# Mutating a nanobody against Avd

Avd is a bacterial protein belonging to a diversity-generating retroelement. The site considered here was largely helical, mixing acidic and other polar side chains with exposed hydrophobic ones.

Target sequence: MKESPIFVKTYDYTKWLLEHTIKFPKSQRFVMAKRVEEAALNFHDLLLLAVKEDKDKKAVLNQASFELERLKHYMRLCKDLNIISLNQYEFSSKEIVGIGRLLGGWLKKLQ

Starting nanobody: EVQLVESGGGLVQAGGSLRLSCVASGITIGNNLMAWYRQPPGNERDWVATIFRSTSNYADSVKGRFTVSRDNAKNTLYLQMNSLEPEDTATYYCWDPDNKIWGQGTLVTVSS

Backbone model:
Amino acid sequence: MKESPIFVKTYDYTKWLLEHTIKFPKSQRFVMAKRVEEAALNFHDLLLLAVKEDKDKKAVLNQASFELERLKHYMRLCKDLNIISLNQYEFSSKEIVGIGRLLGGWLKKLQ
Amino acid sequence: EVQLVESGGGLVQAGGSLRLSCVASGITIGNNLMAWYRQPPGNERDWVATIFRSTSNYADSVKGRFTVSRDNAKNTLYLQMNSLEPEDTATYYCWDPDNKIWGQGTLVTVSS
């Protein structure tokens, strides 16, 4: 099976994220960890759905773009609340931007 | 039999409101991605709104005026349309990408 860059990067980022959210302070696990995990997993699930759709990928990928935007905002909040380090935030921000560029390219090809 | 049936369309004056319903039968819509599309007279079908689990997203032309929601107990998807404009005139369809089915559509006409 051919590896698509967006799926490889999304899988790697999601794995990294889950490895780090398990270490969040107990006071934030039910709120912040849940929110960032939800956004990342929703994004991944929507990419899988988009592969299965021949005709209406735009609706699915637009929703995926929204989930990625949610994730970006929550990760910034995690940094501002000192739940993650600046180095962790910088890594996360770079990866999210890269995934977002691949998603944008996919959306443009559907037009 | 698996189907989606839209209702709630009609004639409304500009500035008015309508609530569209999409009732699913033969499937459970659950937390799956569901979408609303519309087809203006003589034009292509165009995306309006998407709901996935607890999140929703909207086309720029309807943001702030339309709200998508669902009631899983009634297996029904809703589109609340406020501050309607003549440009909103279209046949509105619900779409279930997981099961690859469209509804039959409900006509909304907005008069000035």
């Amino acid at each position: 099976m051919k590896e698509s860059p967006i799926f490889v990067k999304t899988y790697d980022y999601t794995k990294w994220l889950l490895e780090h959210t398990i270490k969040f302070p107990k006071s934030q696990r039910f709120v912040m960890a849940k929110r960032v995990e939800e956004a990342a997993l929703n994004f991944h699930d929507l990419l899988l759905l988009a592969v299965k759709e021949d005709k209406d990928k735009k609706a699915v990928l637009n929703q995926a773009s929204f989930e990625l935007e949610r994730l970006k905002h929550y990760m910034r909040l995690c940094k501002d609340l000192n739940i993650i380090s600046l180095n962790q935030y910088e890594f996360s921000s770079k990866e999210i931007v890269g995934i977002g560029r691949l998603l944008g390219g996919w959306l443009k090809k559907l037009q | 039999e698996v189907q989606l049936v839209e209702s709630g369309g009609g004639l409304v004056q500009a500035g008015g409101s309508l609530r569209l319903s999409c009732v699913a039968s033969g499937i459970t819509i659950g937390n799956n991605l569901m979408a609303w599309y519309r087809q203006p007279p003589g034009n292509e079908r165009d995306w309006v709104a998407t709901i996935f689990r607890s999140t929703s997203n909207y086309a720029d032309s309807v943001k702030g005026r339309f709200t998508v929601s669902r009631d899983n107990a009634k297996n029904t998807l809703y589109l609340q349309m406020n501050s309607l404009e003549p440009e909103d005139t279209a046949t509105y369809y619900c779409w279930d990408p997981d099961n690859k089915i469209w509804g039959q559509g409900t006509l909304v006409t907005v008069s000035s």

All structures and binding outcomes below came from computation, not experiment. Numbering is sequential along each chain, without antibody conventions. Each round mutated the best nanobody so far, called the reference; residues belong to the nanobody unless assigned to Avd or the target.

## Round 1: Asp98Met

Asp98, in the binding loop CDR3, only grazed Avd's Leu49 and Glu53. With methionine swapped in, the nanobody ended up a weaker predicted binder. Met98 merely brushed Avd's Leu49, and Leu33 and Thr50 gained contacts, so the interface offered no clear explanation.

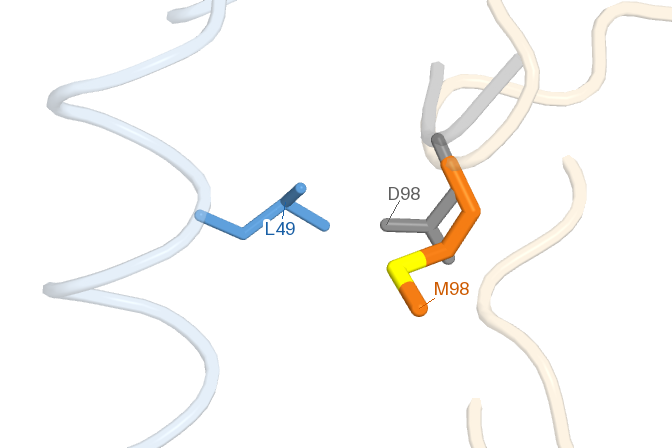
Asp98Met beside Avd's Leu49, with the old side chain gray, the new one orange and the target blue. The close-ups each come from a single predicted structure, whose polar contacts are dashed; the text counts only contacts that most of the models share.

## Round 2: Thr50Leu and Thr55Tyr

In CDR2, Thr50 rested against Avd's Gln63. Thr55 hydrogen-bonded to target Gln63 and Glu67 and lay against Phe66, Glu67 and Arg70. By the model's reckoning, the variant bound far more weakly than the reference. It had no reliable placement, perhaps because one or both larger side chains crowded the helix.

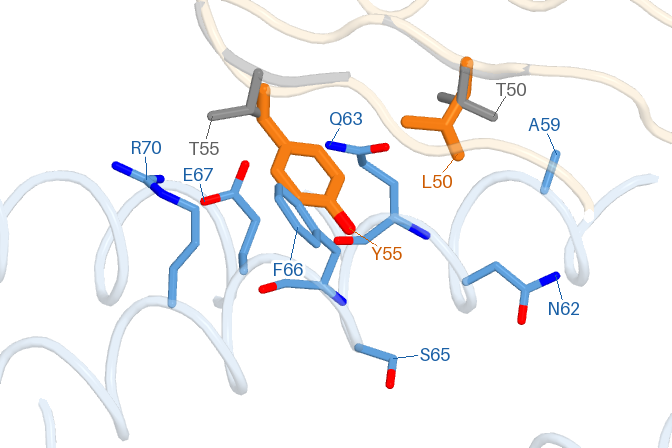
Thr50Leu and Thr55Tyr overlaid on the reference pose, near Avd's Gln63, Phe66 and Glu67.

## Round 3: Phe52His and Thr55Ser

Phe52 in CDR2 pressed against Avd's Asn42, Leu46 and Gln63, while Thr55 met the target patch around Phe66. Predicted recognition was much poorer than in the reference, with no dependable binding geometry. Both mutations reduced nonpolar surface, a plausible cost that could not be assigned to either alone.

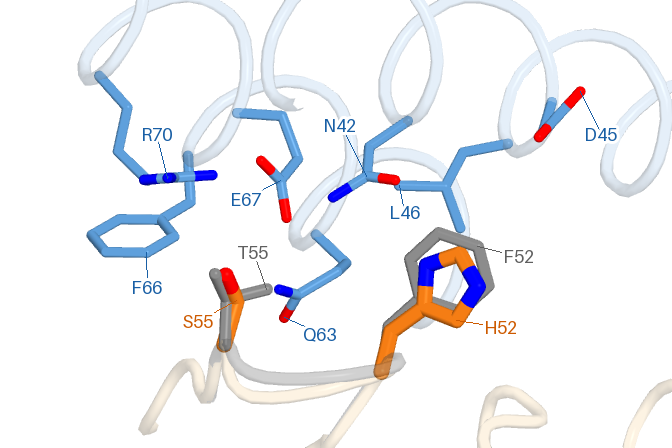
Phe52His and Thr55Ser overlaid on the reference pose, near Avd's Leu46, Gln63 and Phe66.

## Round 4: Lys100Glu

Lys100 in CDR3 made only glancing contact with Avd's Lys52 and Glu53. With its charge reversed, modelled affinity seemed far lower, and no convincing complex emerged. Repulsion from this acidic part of Avd was a likely cause, since charges interact even without close contact.

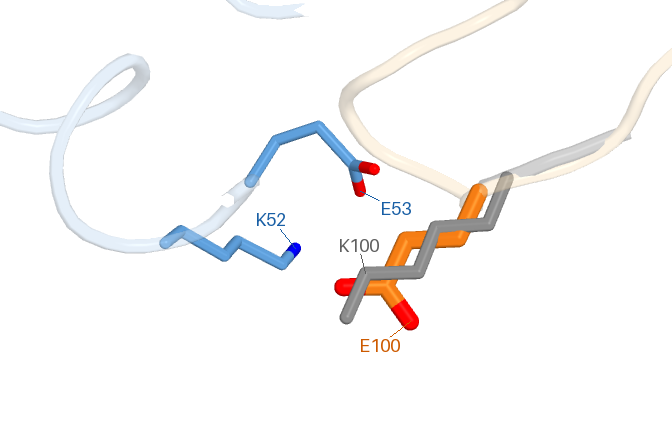
Lys100Glu beside Avd's Lys52 and Glu53.

## Round 5: Pro97Leu and Asp98Arg

Pro97 in CDR3 lay against Avd's Glu53 and Val60, while Asp98 skimmed target Leu49 and Glu53. Judged against the reference, the pair improved predicted binding, and both mutations were carried forward.

Leu97 kept proline's contacts and also reached Avd's Asp56, whereas Arg98 found no lasting partner. Lys100 formed salt bridges to target Glu53 and Asp56, and Arg53 added packing against target Asp45. Leu33 lost Avd's Leu49, and framework residues Tyr37 and Trp47 lost its Ala59. A more flexible, more positive loop may have suited the acidic surface, though neither mutation could be credited separately.

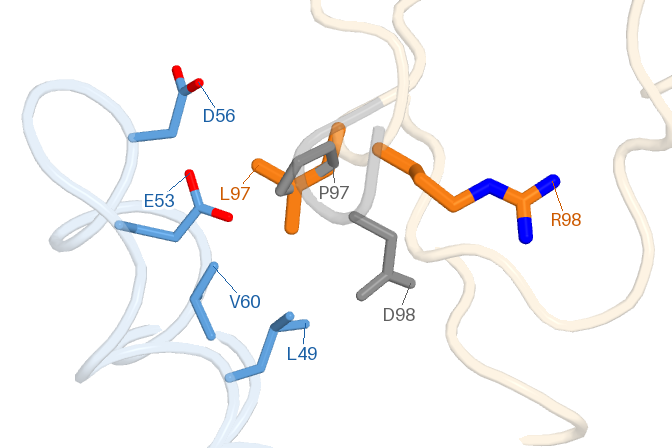
Pro97Leu and Asp98Arg with Avd's Leu49, Glu53, Asp56 and Val60.

## Round 6: Thr55Ile and Leu97Tyr

Thr55 now hydrogen-bonded to Avd's Asn42 and Glu67, and Leu97 covered target Glu53, Asp56 and Val60. The prediction for this pair: a worse binder.

Ile55 retained threonine's packing but exchanged those bonds for a backbone hydrogen bond to Avd's Gln63. Tyr97 and Trp95 did not keep the packing on Avd's Asp56, and Thr50 and Arg53 also lost packing. These losses may have outweighed the contacts gained by Leu33 and Tyr37.

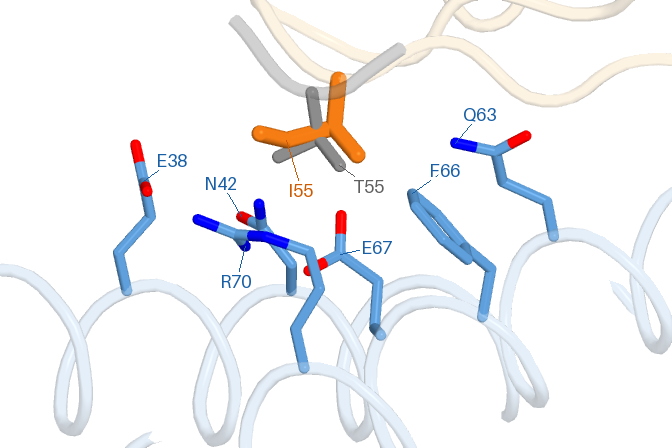
Thr55Ile among Avd's Asn42, Gln63, Phe66, Glu67 and Arg70.

## Round 7: Asn57His

Asn57 in CDR2 leaned on Avd's Phe66. Swapping in histidine left a weaker binder in the prediction. His57 touched the same ring, so the contacts did not explain the decline.

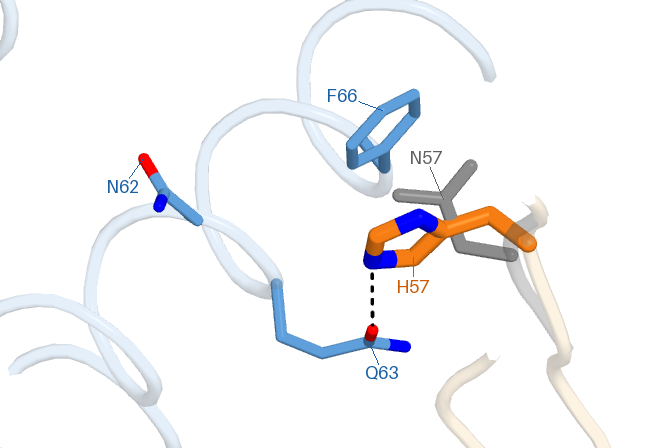
Asn57His beside Avd's Asn62, Gln63 and Phe66.

## Round 8: Arg53Pro and Leu97Tyr

Arg53 in CDR2 hydrogen-bonded to Avd's Asn42 and formed a salt bridge with its Asp45; Leu97 lay across target Glu53, Asp56 and Val60. The model rated the variant a far weaker binder and could not place it reliably. Proline removed the charge and may have distorted CDR2, compounding any cost of tyrosine.

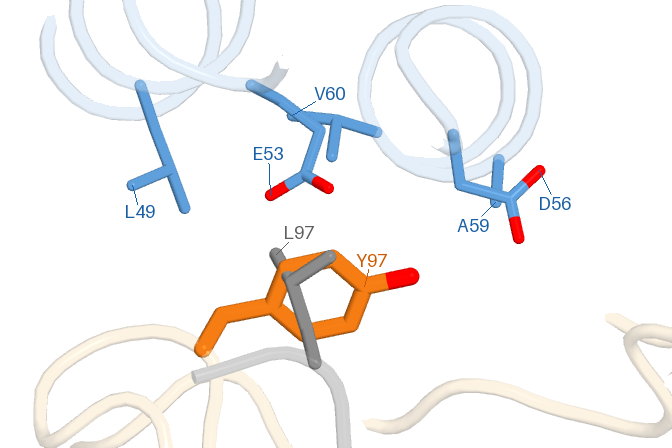
Leu97Tyr near Avd's Glu53, Asp56 and Val60.

## Round 9: Lys100Asn

Lys100 was paired with the carboxylates of Avd's Glu53 and Asp56. In the asparagine variant, computed recognition was much poorer, and the binding orientation was uncertain. The short, neutral amide presumably could not replace the salt bridges, suggesting that lysine contributed attraction as well as avoiding repulsion.

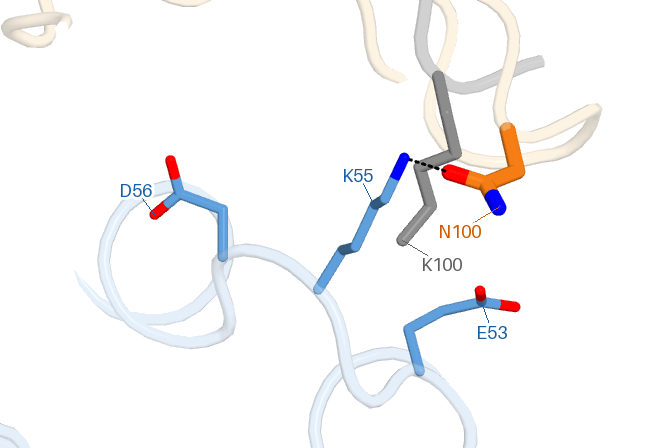
Lys100Asn beside Avd's Glu53, Lys55 and Asp56.

## Round 10: Asn57Ile

Asn57, still against Avd's Phe66, became isoleucine. Predicted affinity fell far below that of the reference, with no trustworthy pose. Isoleucine branches close to the backbone and may have fitted poorly, despite having a hydrophobic neighbour.

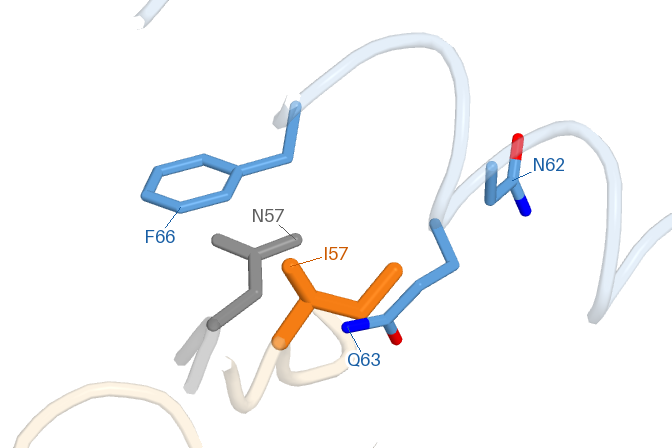
Asn57Ile beside Avd's Asn62, Gln63 and Phe66.

## Round 11: Arg53Ala and Lys100Arg

Both original residues made salt bridges, Arg53 to Avd's Asp45 and Lys100 to its Glu53 and Asp56. Relative to the reference, the mutations greatly diminished predicted binding and left the complex unresolved. Losing the charge at 53 was a plausible cause, but arginine's broader tip might also have been a poor substitute at 100.

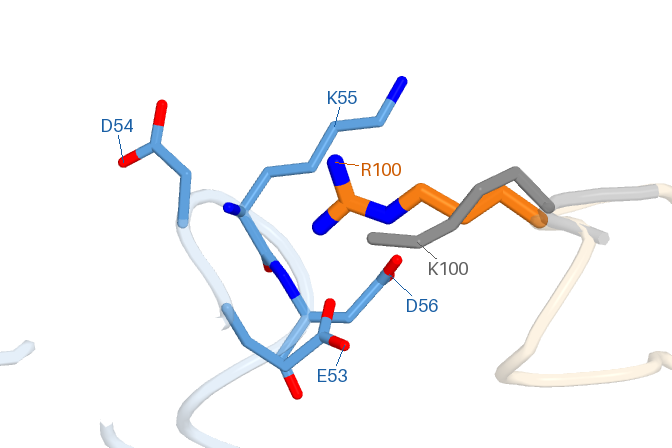
Lys100Arg overlaid on the reference pose, near Avd's Glu53 and Asp56.

## Round 12: Thr55Val

Thr55 hydrogen-bonded to Avd's Asn42 and Glu67 while nestling among target Phe66, Glu67 and Arg70. The computed verdict on valine: a better binder, which became the reference.

Val55 kept the packing and made a backbone hydrogen bond to Avd's Gln63. Valine has nearly threonine's shape, with a methyl replacing the hydroxyl, so compact nonpolar contact apparently mattered more than the hydroxyl's bonds. Such bonds can yield little, because a polar group must shed water to form them.

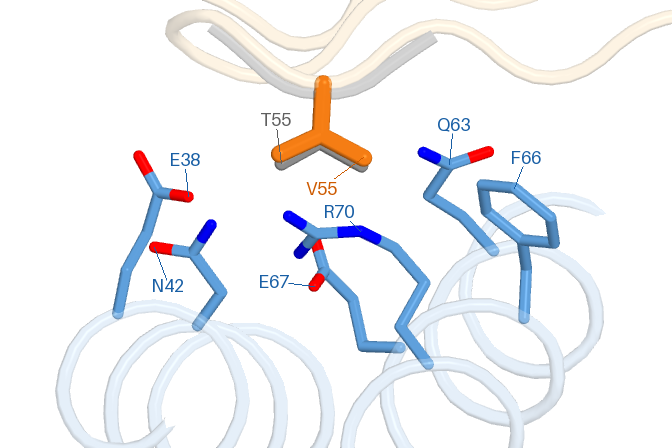
Thr55Val among Avd's Gln63, Phe66, Glu67 and Arg70.

## Round 13: Val55Phe and Leu97Lys

Val55 sat against Avd's Phe66, Glu67 and Arg70, and Leu97 against its Glu53, Asp56 and Val60. With both swaps, the nanobody ended up a far weaker predicted binder, lacking a credible pose. Phenylalanine may have been too bulky, or lysine a poor partner for Avd's Val60 despite the nearby acids.

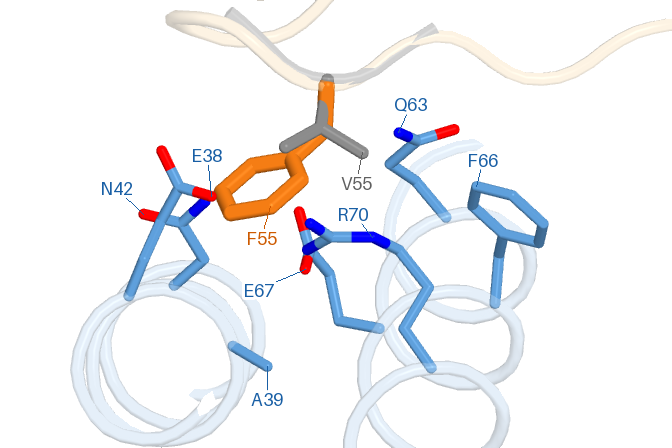
Val55Phe overlaid on the reference pose, near Avd's Phe66, Glu67 and Arg70.

## Round 14: Ser56Val and Asn57His

In CDR2, Ser56 scarcely reached Avd's Phe66, while Asn57 rested on it. By the model's estimate, this variant bound more strongly, and both mutations joined the reference.

The contacts were essentially unchanged and did not explain the gain. Histidine alone had fared worse in round 7, so its effect may have depended on Val56 or the previously adopted Val55. Valine favors extended backbones and might have steadied this segment, but Ser56Val was never tested alone.

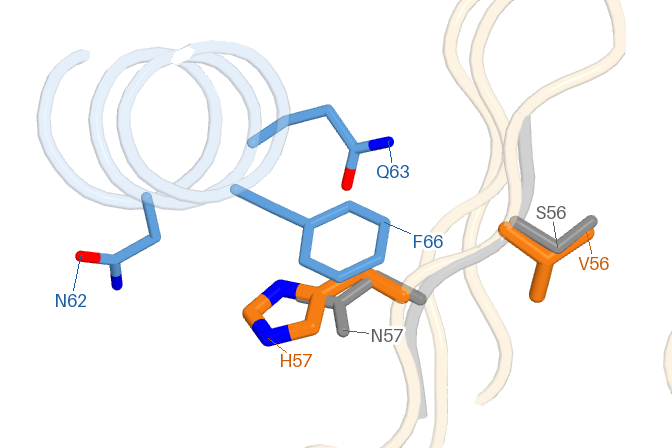
Ser56Val and Asn57His beside Avd's Asn62, Gln63 and Phe66.

## Round 15: Leu33Val and Val55Leu

Leu33 in CDR1 contacted Avd's Val60 and Gln63, and Val55 met its Phe66, Glu67 and Arg70. Modelled recognition was much poorer in this variant, with no well-defined docking. Both positions stayed hydrophobic, which pointed to shape: too little reach at 33, too much bulk at 55, or both.

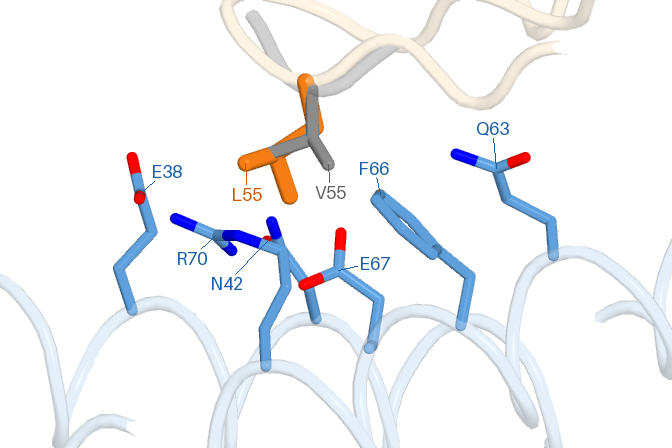
Val55Leu overlaid on the reference pose, near Avd's Phe66, Glu67 and Arg70.

## Round 16: Leu97Ser

Leu97 spanned Avd's Glu53, Asp56 and Val60. With serine, computed affinity appeared lower than the reference's. Ser97 only brushed target Glu53 and Val60, and Lys100 lost its salt bridge to target Asp56. Leucine therefore probably both filled space and helped position CDR3.

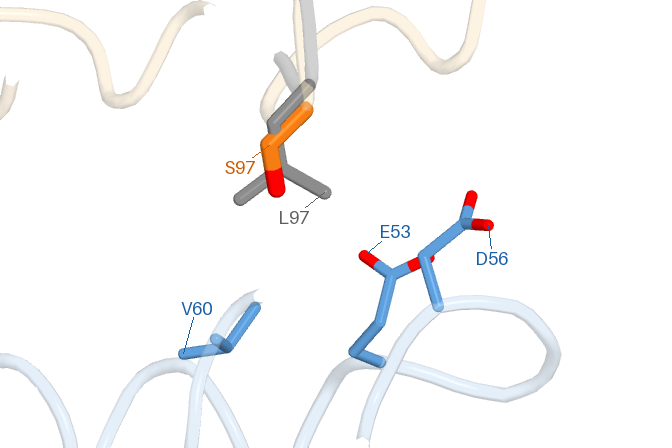
Leu97Ser beside Avd's Glu53, Asp56 and Val60.

## Round 17: Phe52Leu and Leu97Phe

Phe52 now covered Avd's Asn42, Leu46, Leu49 and Gln63, while Leu97 met its Glu53, Asp56 and Val60. Compared with the reference, exchanging these side chains sharply diminished predicted binding. No reliable arrangement emerged; leucine may have covered too little at 52, or phenylalanine crowded 97.

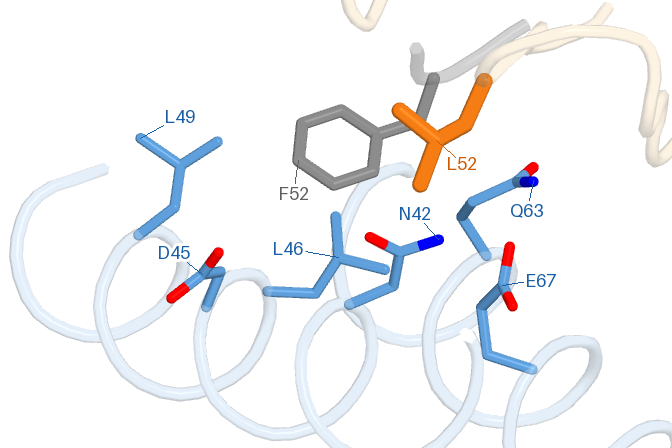
Phe52Leu among Avd's Asn42, Leu46, Leu49 and Gln63.

## Round 18: Thr50Ser and Phe52Leu

Thr50 and Phe52 both touched Avd's Gln63, with the ring also reaching target Asn42, Leu46 and Leu49. The predicted result: a far worse binder, with no settled position on Avd. Both mutations trimmed packing surface. Every variant lacking Phe52 had fared very poorly, suggesting that the ring mattered, although each carried a second mutation.

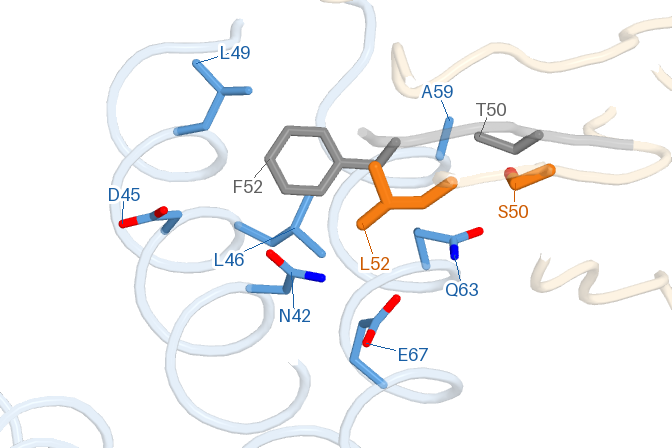
Thr50Ser and Phe52Leu near Avd's Leu46, Leu49, Ala59 and Gln63.

## The final design

The best design came from round 14 and carried Thr55Val, Ser56Val, Asn57His, Pro97Leu and Asp98Arg. It was predicted to bind far better than the starting nanobody, through a confidently modelled interface.

Final sequence: EVQLVESGGGLVQAGGSLRLSCVASGITIGNNLMAWYRQPPGNERDWVATIFRSVVHYADSVKGRFTVSRDNAKNTLYLQMNSLEPEDTATYYCWDLRNKIWGQGTLVTVSS

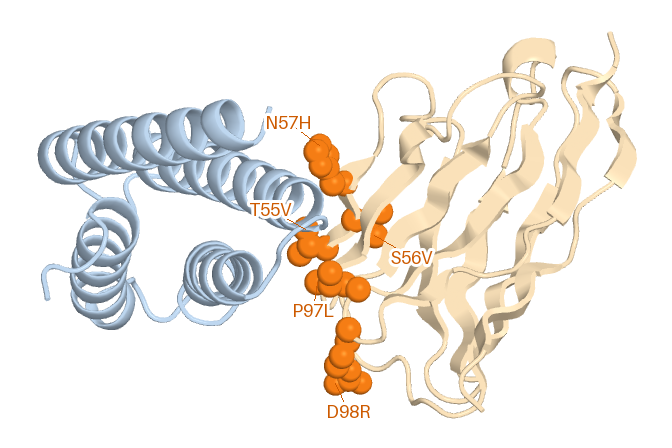
The final complex, with Avd pale blue, the nanobody pale orange and the mutated side chains as orange spheres.

## What Avd wants from a binder

The predictions favored positive charges facing Avd's acids: Arg53 at target Asp45, and Lys100 at target Glu53 and Asp56. The case for lysine was clearer, since it rested on single mutations.

They also favored closely fitted hydrophobic side chains: compact Val55 against Avd's Phe66, Glu67 and Arg70, aromatic Phe52 over its Leu46 and Leu49, and Leu97 beside its Val60. Leu33 and Thr50 added packing around target Gln63, as did Trp95 at target Asp56 and Ala59. His57, against Avd's Phe66, was favored only in the design with valines at 55 and 56.

The predictions argued against removing the positive charge at 100, shrinking 97 to serine or placing isoleucine at 57. More tentatively, because the mutations came in pairs, they argued against replacing Phe52 or Arg53, exceeding valine's size at 55, or putting an aromatic ring or lysine at 97.